Mutating an antibody Fv against ribosomal protein L17

The target is 50S ribosomal protein L17 from the Parcubacteria group.

Target sequence: MPYNAQTSKLKRARNQRRALLKSLAANMILHKKICTTETKAKSVRPFVERLISVAKKDSVASRRYAARFLPKNVVTALHTVAAGYHERKGGYTRIVKTISRRRDNTRMAFIEFI

Starting Fv: VH: QVQLQESGPGLVKPSETLSLTCTVSGFSASDYSLHWVRQAPGKGLEWLGVILPSGFTEYNTPFTSRLTISVDTSKNQFSLKLSSVTAADTAVYYCARNYDNYFLHWGQGTLVTVSS VL: EIVLTQSPDFQSVTPKEKVTITCRASQSVVNWLHWYQQKPDQSPKLLIKHATTLQSGIPSRFSGSGSGTDFTLTINSLEAEDAATYYCQQHFNYPLTFGQGTKLEIK

Predicted complex (target, then binder):
């Protein structure tokens, strides 16, 4: 069978990006506010917002869904945060730009729950 | 239109179980987390615990062995049971609904006195 | 456990004066800090939510400021009906905690 090194490299890079987003989301859910690059904050925001939207109903199904992406302790924290947003329809997070920059001049931002 | 009302016996003997009900209207008990908070006479507010819509409970550390919070969704009622009470458990007991992770709606409170 | 320390514990204040109450958290609560007013024999009443947002129906003489660990409730031009006990409360992590309270009296 021919080995496709380019396909394997693209699959590996995609998996690394997914793992990063899961880690960022987990940290945000546990700490309610994180500081990261503006690009990473914008990337993780729609994922966290979807996790909250599903968790608001709080059921066996919602916990099983969250468990696909998050460790058990974070699934519990997610549902605790979501319990307060029952009547809110989206807009659970905000991104606040900071004046701080890394050495490479990359813009930093906070992402936090409302 | 959201209303919460605590009810239960005002007097409980030491070593017995304090049992309270929070009856809610204007929302379904299955949709919101509900918290219990108490206040000893002349003292501050003390958080007791919460029940989430899933039925999960979290209790403040001093109460983990004595406290049970439950819900009966068919009656739109939450319940609190605190076992092995002493005079230190004399307080006004409140229920409060979680909304946007703050307490906008509180019950009126009910005084429970623990005395022989 | 997140400890909230209010200052002062008690203050006697002349009407029309500005009152400042502080709340310090033992660790950052971001903006998950709320202020309540409690009058004798009444349940607590929400004044300020998420550190700075005035609750609907609360007079504009009340305001909140701060984030992280240091928070302030301000009453501009105190009214007689503002005599009450004031509590800060964090909803950042369980167990939820309240400050010890600040009692305001009118001179």

All structures and binding outcomes here come from computational prediction, and none has been measured.

The first variant carries Pro53Asn and Ser54Asp in the heavy chain (HC; LC is the light chain, and each is numbered sequentially). The predicted effect is strongly negative, so the starting design remains the incumbent. HC Pro53 only grazes target Asp58, but HC Ser54 hydrogen-bonds to both Asp58 and Arg63. The variant has no reliable pose to inspect, though placing a carboxylate beside target Asp58 plausibly causes repulsion.

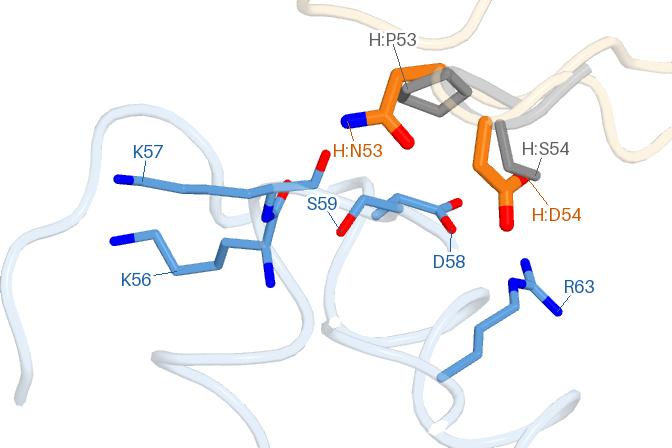
HC Ser54Asp and Pro53Asn overlaid on the earlier pose near target Asp58 and Arg63, with old side chains gray, new ones orange and target residues blue. The close-ups each come from a single predicted structure, whose polar contacts are dashed; the text counts only contacts that most of the models share.

Next come HC Asp31Ile, Arg97Ile and Asn98Trp, a combination that is far inferior by the score. In the incumbent, HC Asp31 rests against target His86, while HC Arg97 and Asn98 lightly touch target Glu87 and Ala83/Gly84 respectively. The variant cannot be placed with confidence. Tryptophan may be too large for this spot, but any of the three mutations could be responsible.

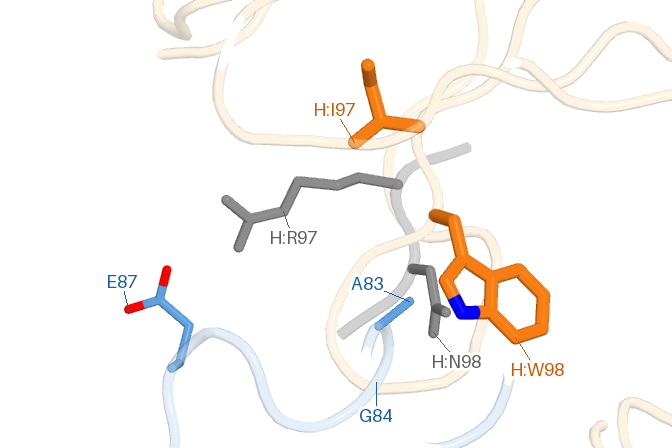
HC Asn98Trp and Arg97Ile beside target Ala83, Gly84 and Glu87.

With HC Leu52Phe and Asn101His, the predicted effect is positive, and both mutations are kept. Where the leucine only skims the surface, HC Phe52 lies against target Thr80 and Ala83. HC His101 preserves the asparagine's hydrogen bond to the backbone of target Val81 and adds packing against Val81, Gly84 and Tyr85. The two rings seem to cover this helix more fully, which may outweigh the loss of a salt bridge between HC Asp100 and target Arg88. HC Ser54 also gains a backbone hydrogen bond with target Asp58 and contact with Ser59.

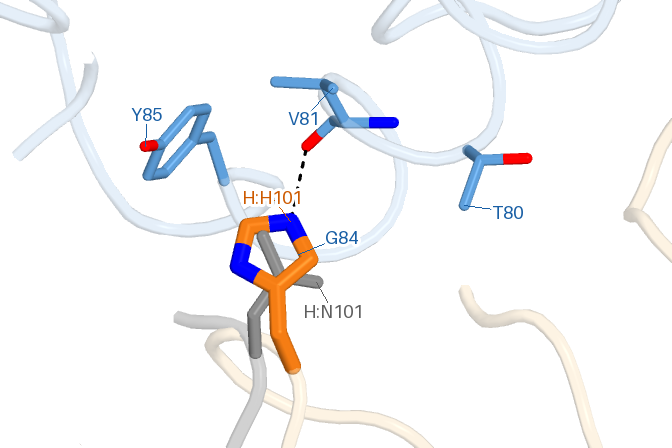
HC Asn101His with target Thr80, Val81, Gly84 and Tyr85.

Adding HC Ser54Asp and LC Asn93Thr to this new incumbent gives a variant that is far inferior by the score. The serine is hydrogen-bonded to target Asp58, whereas LC Asn93 only brushes target Leu30 and Lys32. No dependable pose emerges. Ser54Asp is shared with the first variant, which strengthens the suspicion that two facing acids are the problem.

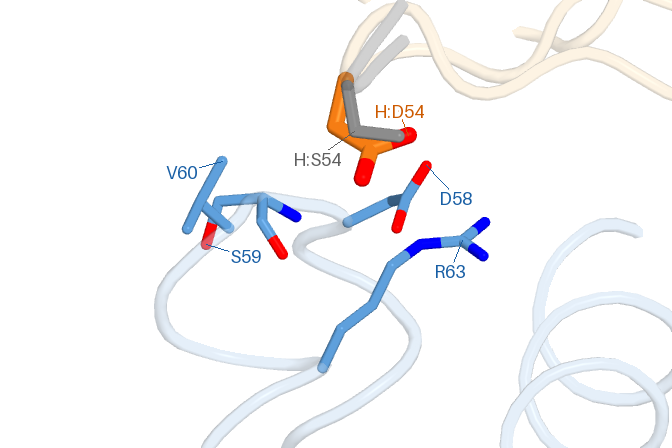
HC Ser54Asp laid onto the earlier pose, with target Asp58, Ser59, Val60 and Arg63.

HC Glu58Asp with Asp100Gly is superior by the score and becomes the incumbent. HC residue 58 makes only glancing contact with target Thr76 at either length. HC Gly100 gives up a backbone-to-backbone hydrogen bond with target Gly84, and HC Phe52 loses its packing against Ala83. These contacts do not explain the gain.

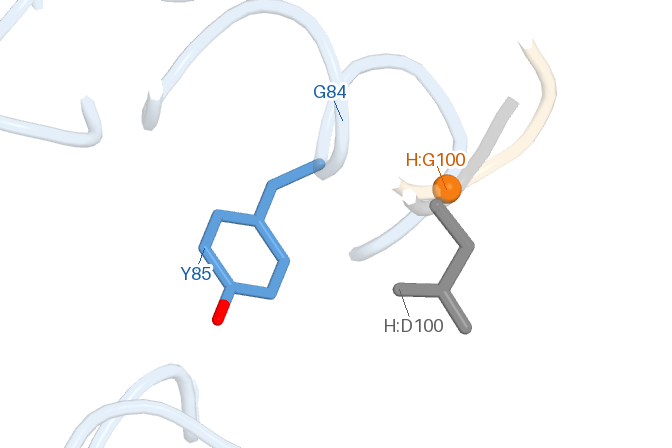
HC Asp100Gly next to target Gly84 and Tyr85.

Pairing HC Tyr32Val with LC Val30Tyr has a strongly negative predicted effect. The new LC tyrosine keeps the contact with target Lys33, reaches Lys32 and hydrogen-bonds to Glu112. HC Val32, however, loses the old tyrosine's hydrogen bond to target Glu87 and hardly reaches His86. HC Phe52 also loses its packing against target Thr80, and HC Ser54 its backbone bond with Asp58. The heavy-chain losses probably outweigh the light-chain additions.

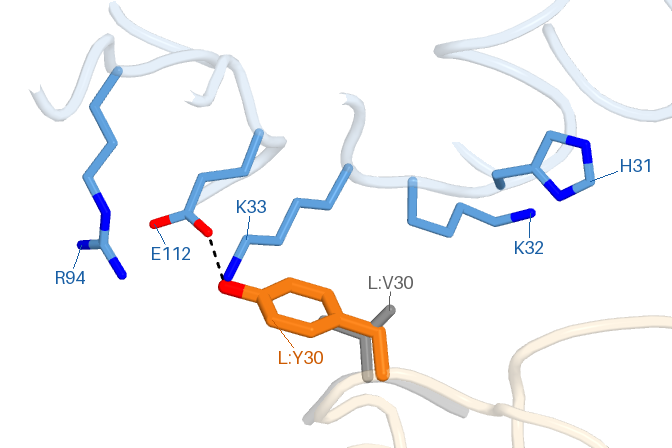
LC Val30Tyr among target Lys32, Lys33 and Glu112.

The variant with HC Asp31Thr, Gly100Ser and His101Gln is far inferior by the score. HC Thr31 trades packing against target His86 for a backbone hydrogen bond, and HC Ser100 stays as marginal as the glycine. HC Gln101 bonds to the backbone of target Thr80 and Val81, but of the histidine's packing partners it keeps only Gly84. One reading is that extra hydrogen bonds cannot replace the fit of a flat ring.

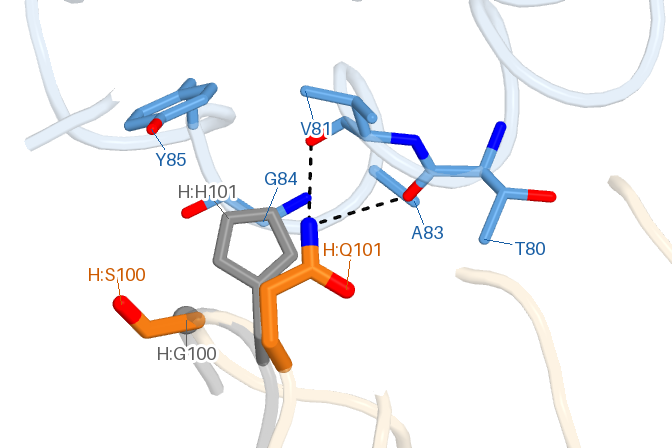
HC His101Gln and Gly100Ser with target Thr80, Val81, Gly84 and Tyr85.

For HC Ser54Ile plus Tyr99Arg, the predicted effect is negative by a wide margin. HC Arg99 lies against target Glu87 as the tyrosine does and adds a salt bridge. HC Ile54 touches target Asp58, Ser59 and Val60 but loses the serine's hydrogen bonds to Asp58 and Arg63, and HC Phe52 no longer sits against Thr80. Covering a charged loop with a nonpolar side chain likely costs more than the salt bridge returns.

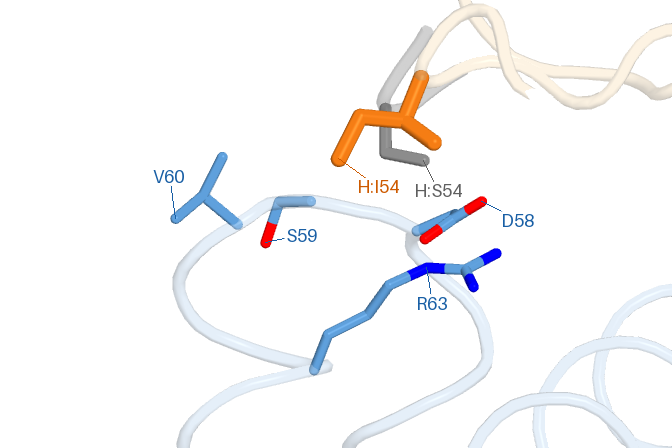
HC Ser54Ile facing target Asp58, Ser59, Val60 and Arg63.

Combining HC Ser54Leu, HC Gly100Asp and LC Tyr94Leu produces a design far inferior to the incumbent by the score. HC Asp100 recovers the backbone bond with target Gly84, LC Leu94 maintains contact with Thr80, and HC Phe52 and Phe56 both gain packing. HC Leu54, though, rests on target Asp58 and Ser59 without any of the serine's hydrogen bonds, making it the likeliest liability.

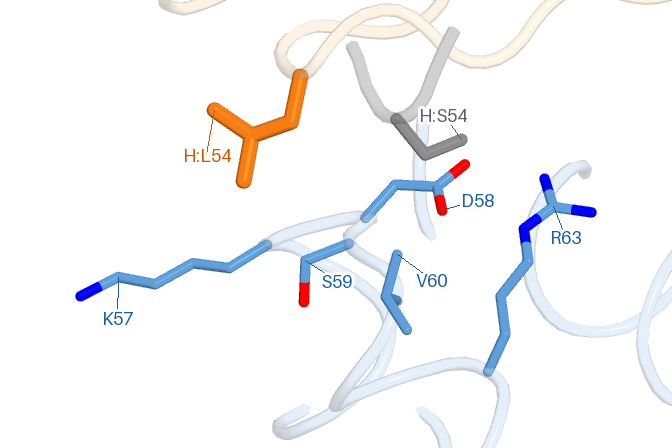
HC Ser54Leu near target Asp58, Ser59 and Arg63.

Another variant combines HC Gly100Asp, LC Asn93Ser and LC Tyr94Leu. Its predicted effect is positive, and all three pass into the incumbent. The backbone bond with target Gly84 returns and LC Leu94 sits against Thr80, while LC Ser93 makes no lasting contact. Elsewhere, HC Asp31 gains a backbone hydrogen bond with target His86, HC Phe52 regains Ala83, and LC Trp32 picks up Phe113. The contrast with the previous variant points to the value of HC Ser54, although LC residue 93 also differs.

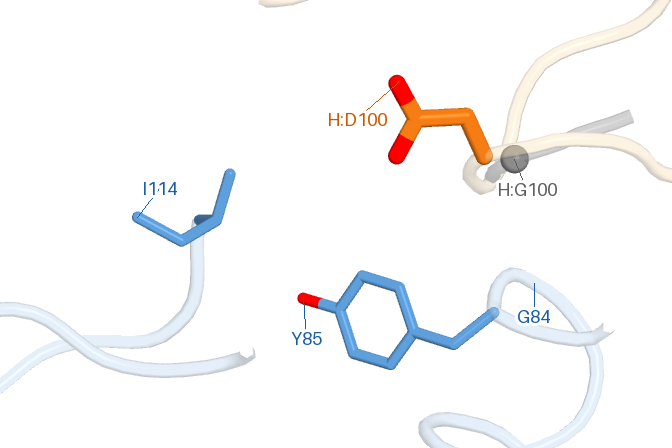
HC Gly100Asp with target Gly84, Tyr85 and Ile114.

HC Tyr32Trp with Ser54Asp comes out far inferior by the score. The Fv is modelled in a different pose: HC residue 32 leaves target His86 and Glu87 for Lys33 and Phe110, and HC residue 54 leaves Asp58 for a salt bridge with target Arg101. These contacts replace the old ones and add nothing to the original arrangement. The move is consistent with an acid being unwelcome beside target Asp58.

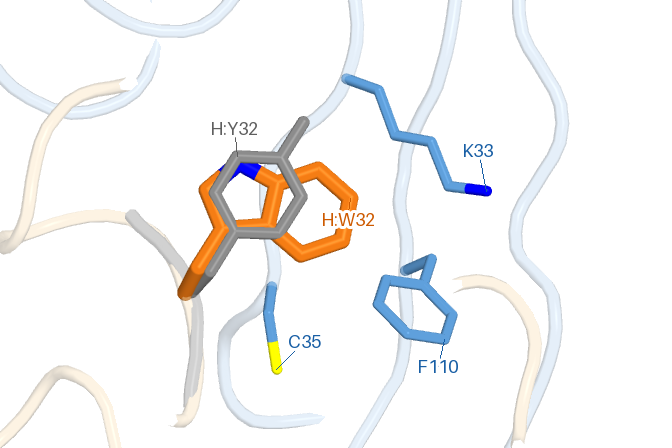
HC Tyr32Trp with target Lys33, Cys35 and Phe110, the old binder laid onto the new pose.

The predicted effect of HC Phe52Gly and Phe56Glu is strongly negative. In the incumbent, the first ring covers target Thr80 and Ala83 and the second lies against Arg63. Glutamate could in principle pair with that arginine, but the variant yields no trustworthy pose. Removing both rings probably strips too much packing surface from this loop.

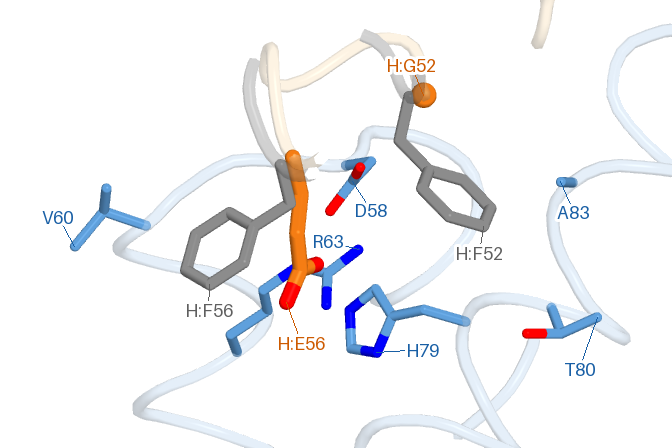
HC Phe52Gly and Phe56Glu overlaid on the earlier pose, near target Arg63, Thr80 and Ala83.

Introducing HC Phe56Ser and Asp100Ile makes the design far inferior by the score. HC Ile100 retains the bond with target Gly84, which uses only backbone atoms. HC Ser56 scarcely reaches target Arg63, and neighbouring HC Ser54 loses its backbone bond with Asp58. Aromatic faces pack well against arginine, so the missing ring is the more visible suspect, though the isoleucine may contribute.

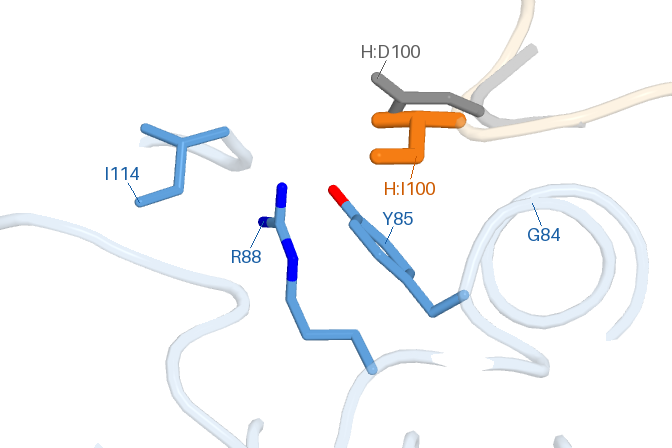
HC Asp100Ile beside target Gly84, Tyr85, Arg88 and Ile114.

With HC Arg97Gly and Asn98Phe, the predicted effect is negative, though less severely so. HC Phe98 turns a light touch on target Ala83 and Gly84 into real packing, while HC Gly97 drops a marginal contact with Glu87. HC Ser54 gains a bond to target Arg63, but HC Asp31 loses its backbone bond with His86, and HC Tyr32 and Phe52 lose packing against Glu87 and Ala83. The added ring may be displacing its neighbours.

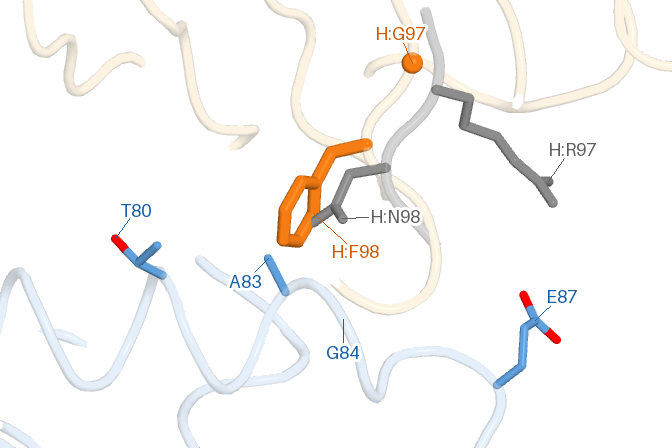
HC Asn98Phe and Arg97Gly with target Thr80, Ala83, Gly84 and Glu87.

HC His101Asn together with LC Trp32Tyr is far inferior by the score. The asparagine hydrogen-bonds to the backbone of target Thr80 and Val81 but lacks the histidine's packing. LC Tyr32 still meets target Lys32, yet falls short of Val81 and Phe113, which the larger indole reaches. Both mutations remove packing from target Val81, suggesting that this hydrophobic patch needs covering.

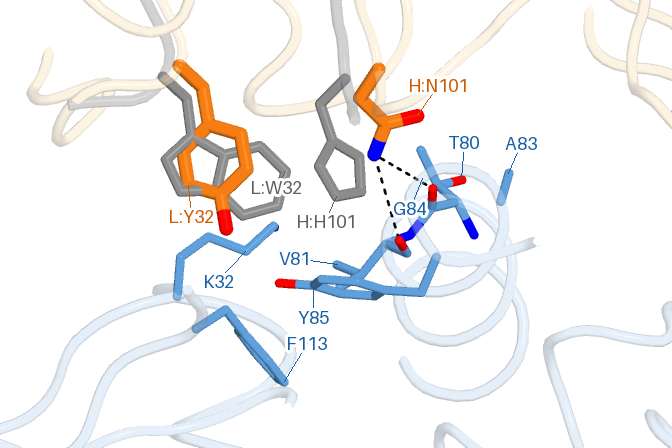
HC His101Asn and LC Trp32Tyr around target Lys32, Val81, Tyr85 and Phe113.

For HC His101Leu and LC Phe92Gln, the predicted effect is strongly negative. Leucine has no side-chain donor to replace the histidine's bond to target Val81, and glutamine removes the ring that lies against target His31 and Lys32. The variant's pose is uncertain, so either explanation is an inference from the incumbent.

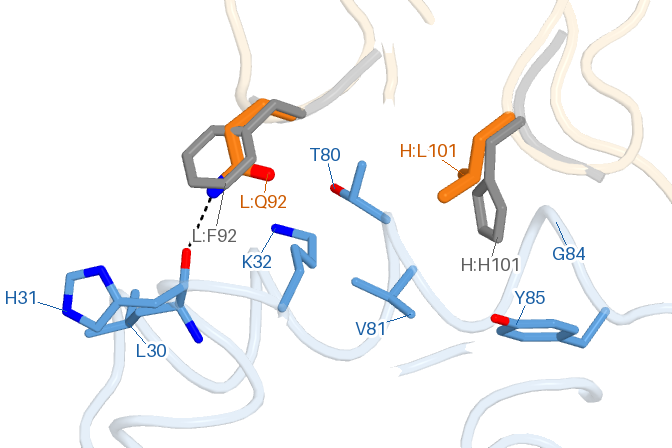
HC His101Leu and LC Phe92Gln with target His31, Lys32, Val81 and Tyr85.

The best design overall carries HC Leu52Phe, Glu58Asp and Asn101His plus LC Asn93Ser and Tyr94Leu, with HC Asp100 back as it began. It is far superior to the start by the score, and its interface is predicted with confidence.

Final Fv: VH: QVQLQESGPGLVKPSETLSLTCTVSGFSASDYSLHWVRQAPGKGLEWLGVIFPSGFTDYNTPFTSRLTISVDTSKNQFSLKLSSVTAADTAVYYCARNYDHYFLHWGQGTLVTVSS VL: EIVLTQSPDFQSVTPKEKVTITCRASQSVVNWLHWYQQKPDQSPKLLIKHATTLQSGIPSRFSGSGSGTDFTLTINSLEAEDAATYYCQQHFSLPLTFGQGTKLEIK

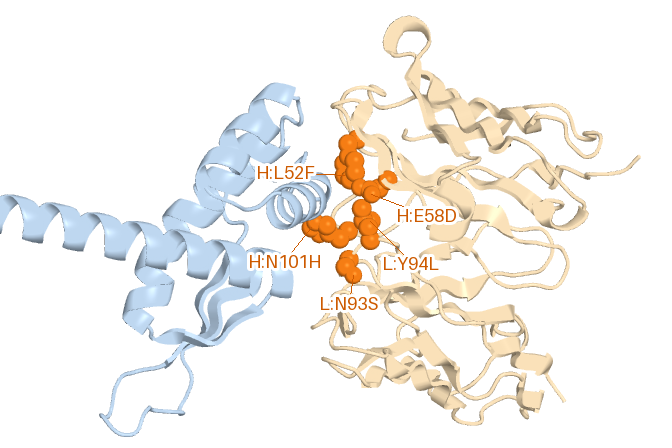
The whole final complex, with the target pale blue, the binder pale orange and side chains that differ from the start as orange spheres.

Because every variant changes several residues, preferences at single positions remain inferences. The predictions favor rings over the target stretch from Thr80 to Tyr85: phenylalanine at HC 52, tryptophan at LC 32, and histidine at HC 101, which both packs and hydrogen-bonds to the target backbone. Beside target Asp58 they favor a small hydroxyl side chain, HC Ser54, with HC Phe56 against Arg63. On the flanks, they favor keeping HC Tyr32 at target His86 and Glu87, and LC Phe92 at target His31 and Lys32. There is more latitude at HC 100, whose final contact is through the backbone, and at LC 94, where either tyrosine or leucine reaches target Thr80.

The predictions argue against acidic or bulky nonpolar residues at HC 54, against shrinking or removing those key rings, and against replacing HC Arg97 while enlarging HC Asn98. An extra hydrogen bond or salt bridge does not appear to compensate for losing ring packing or the serine's bonds to target Asp58.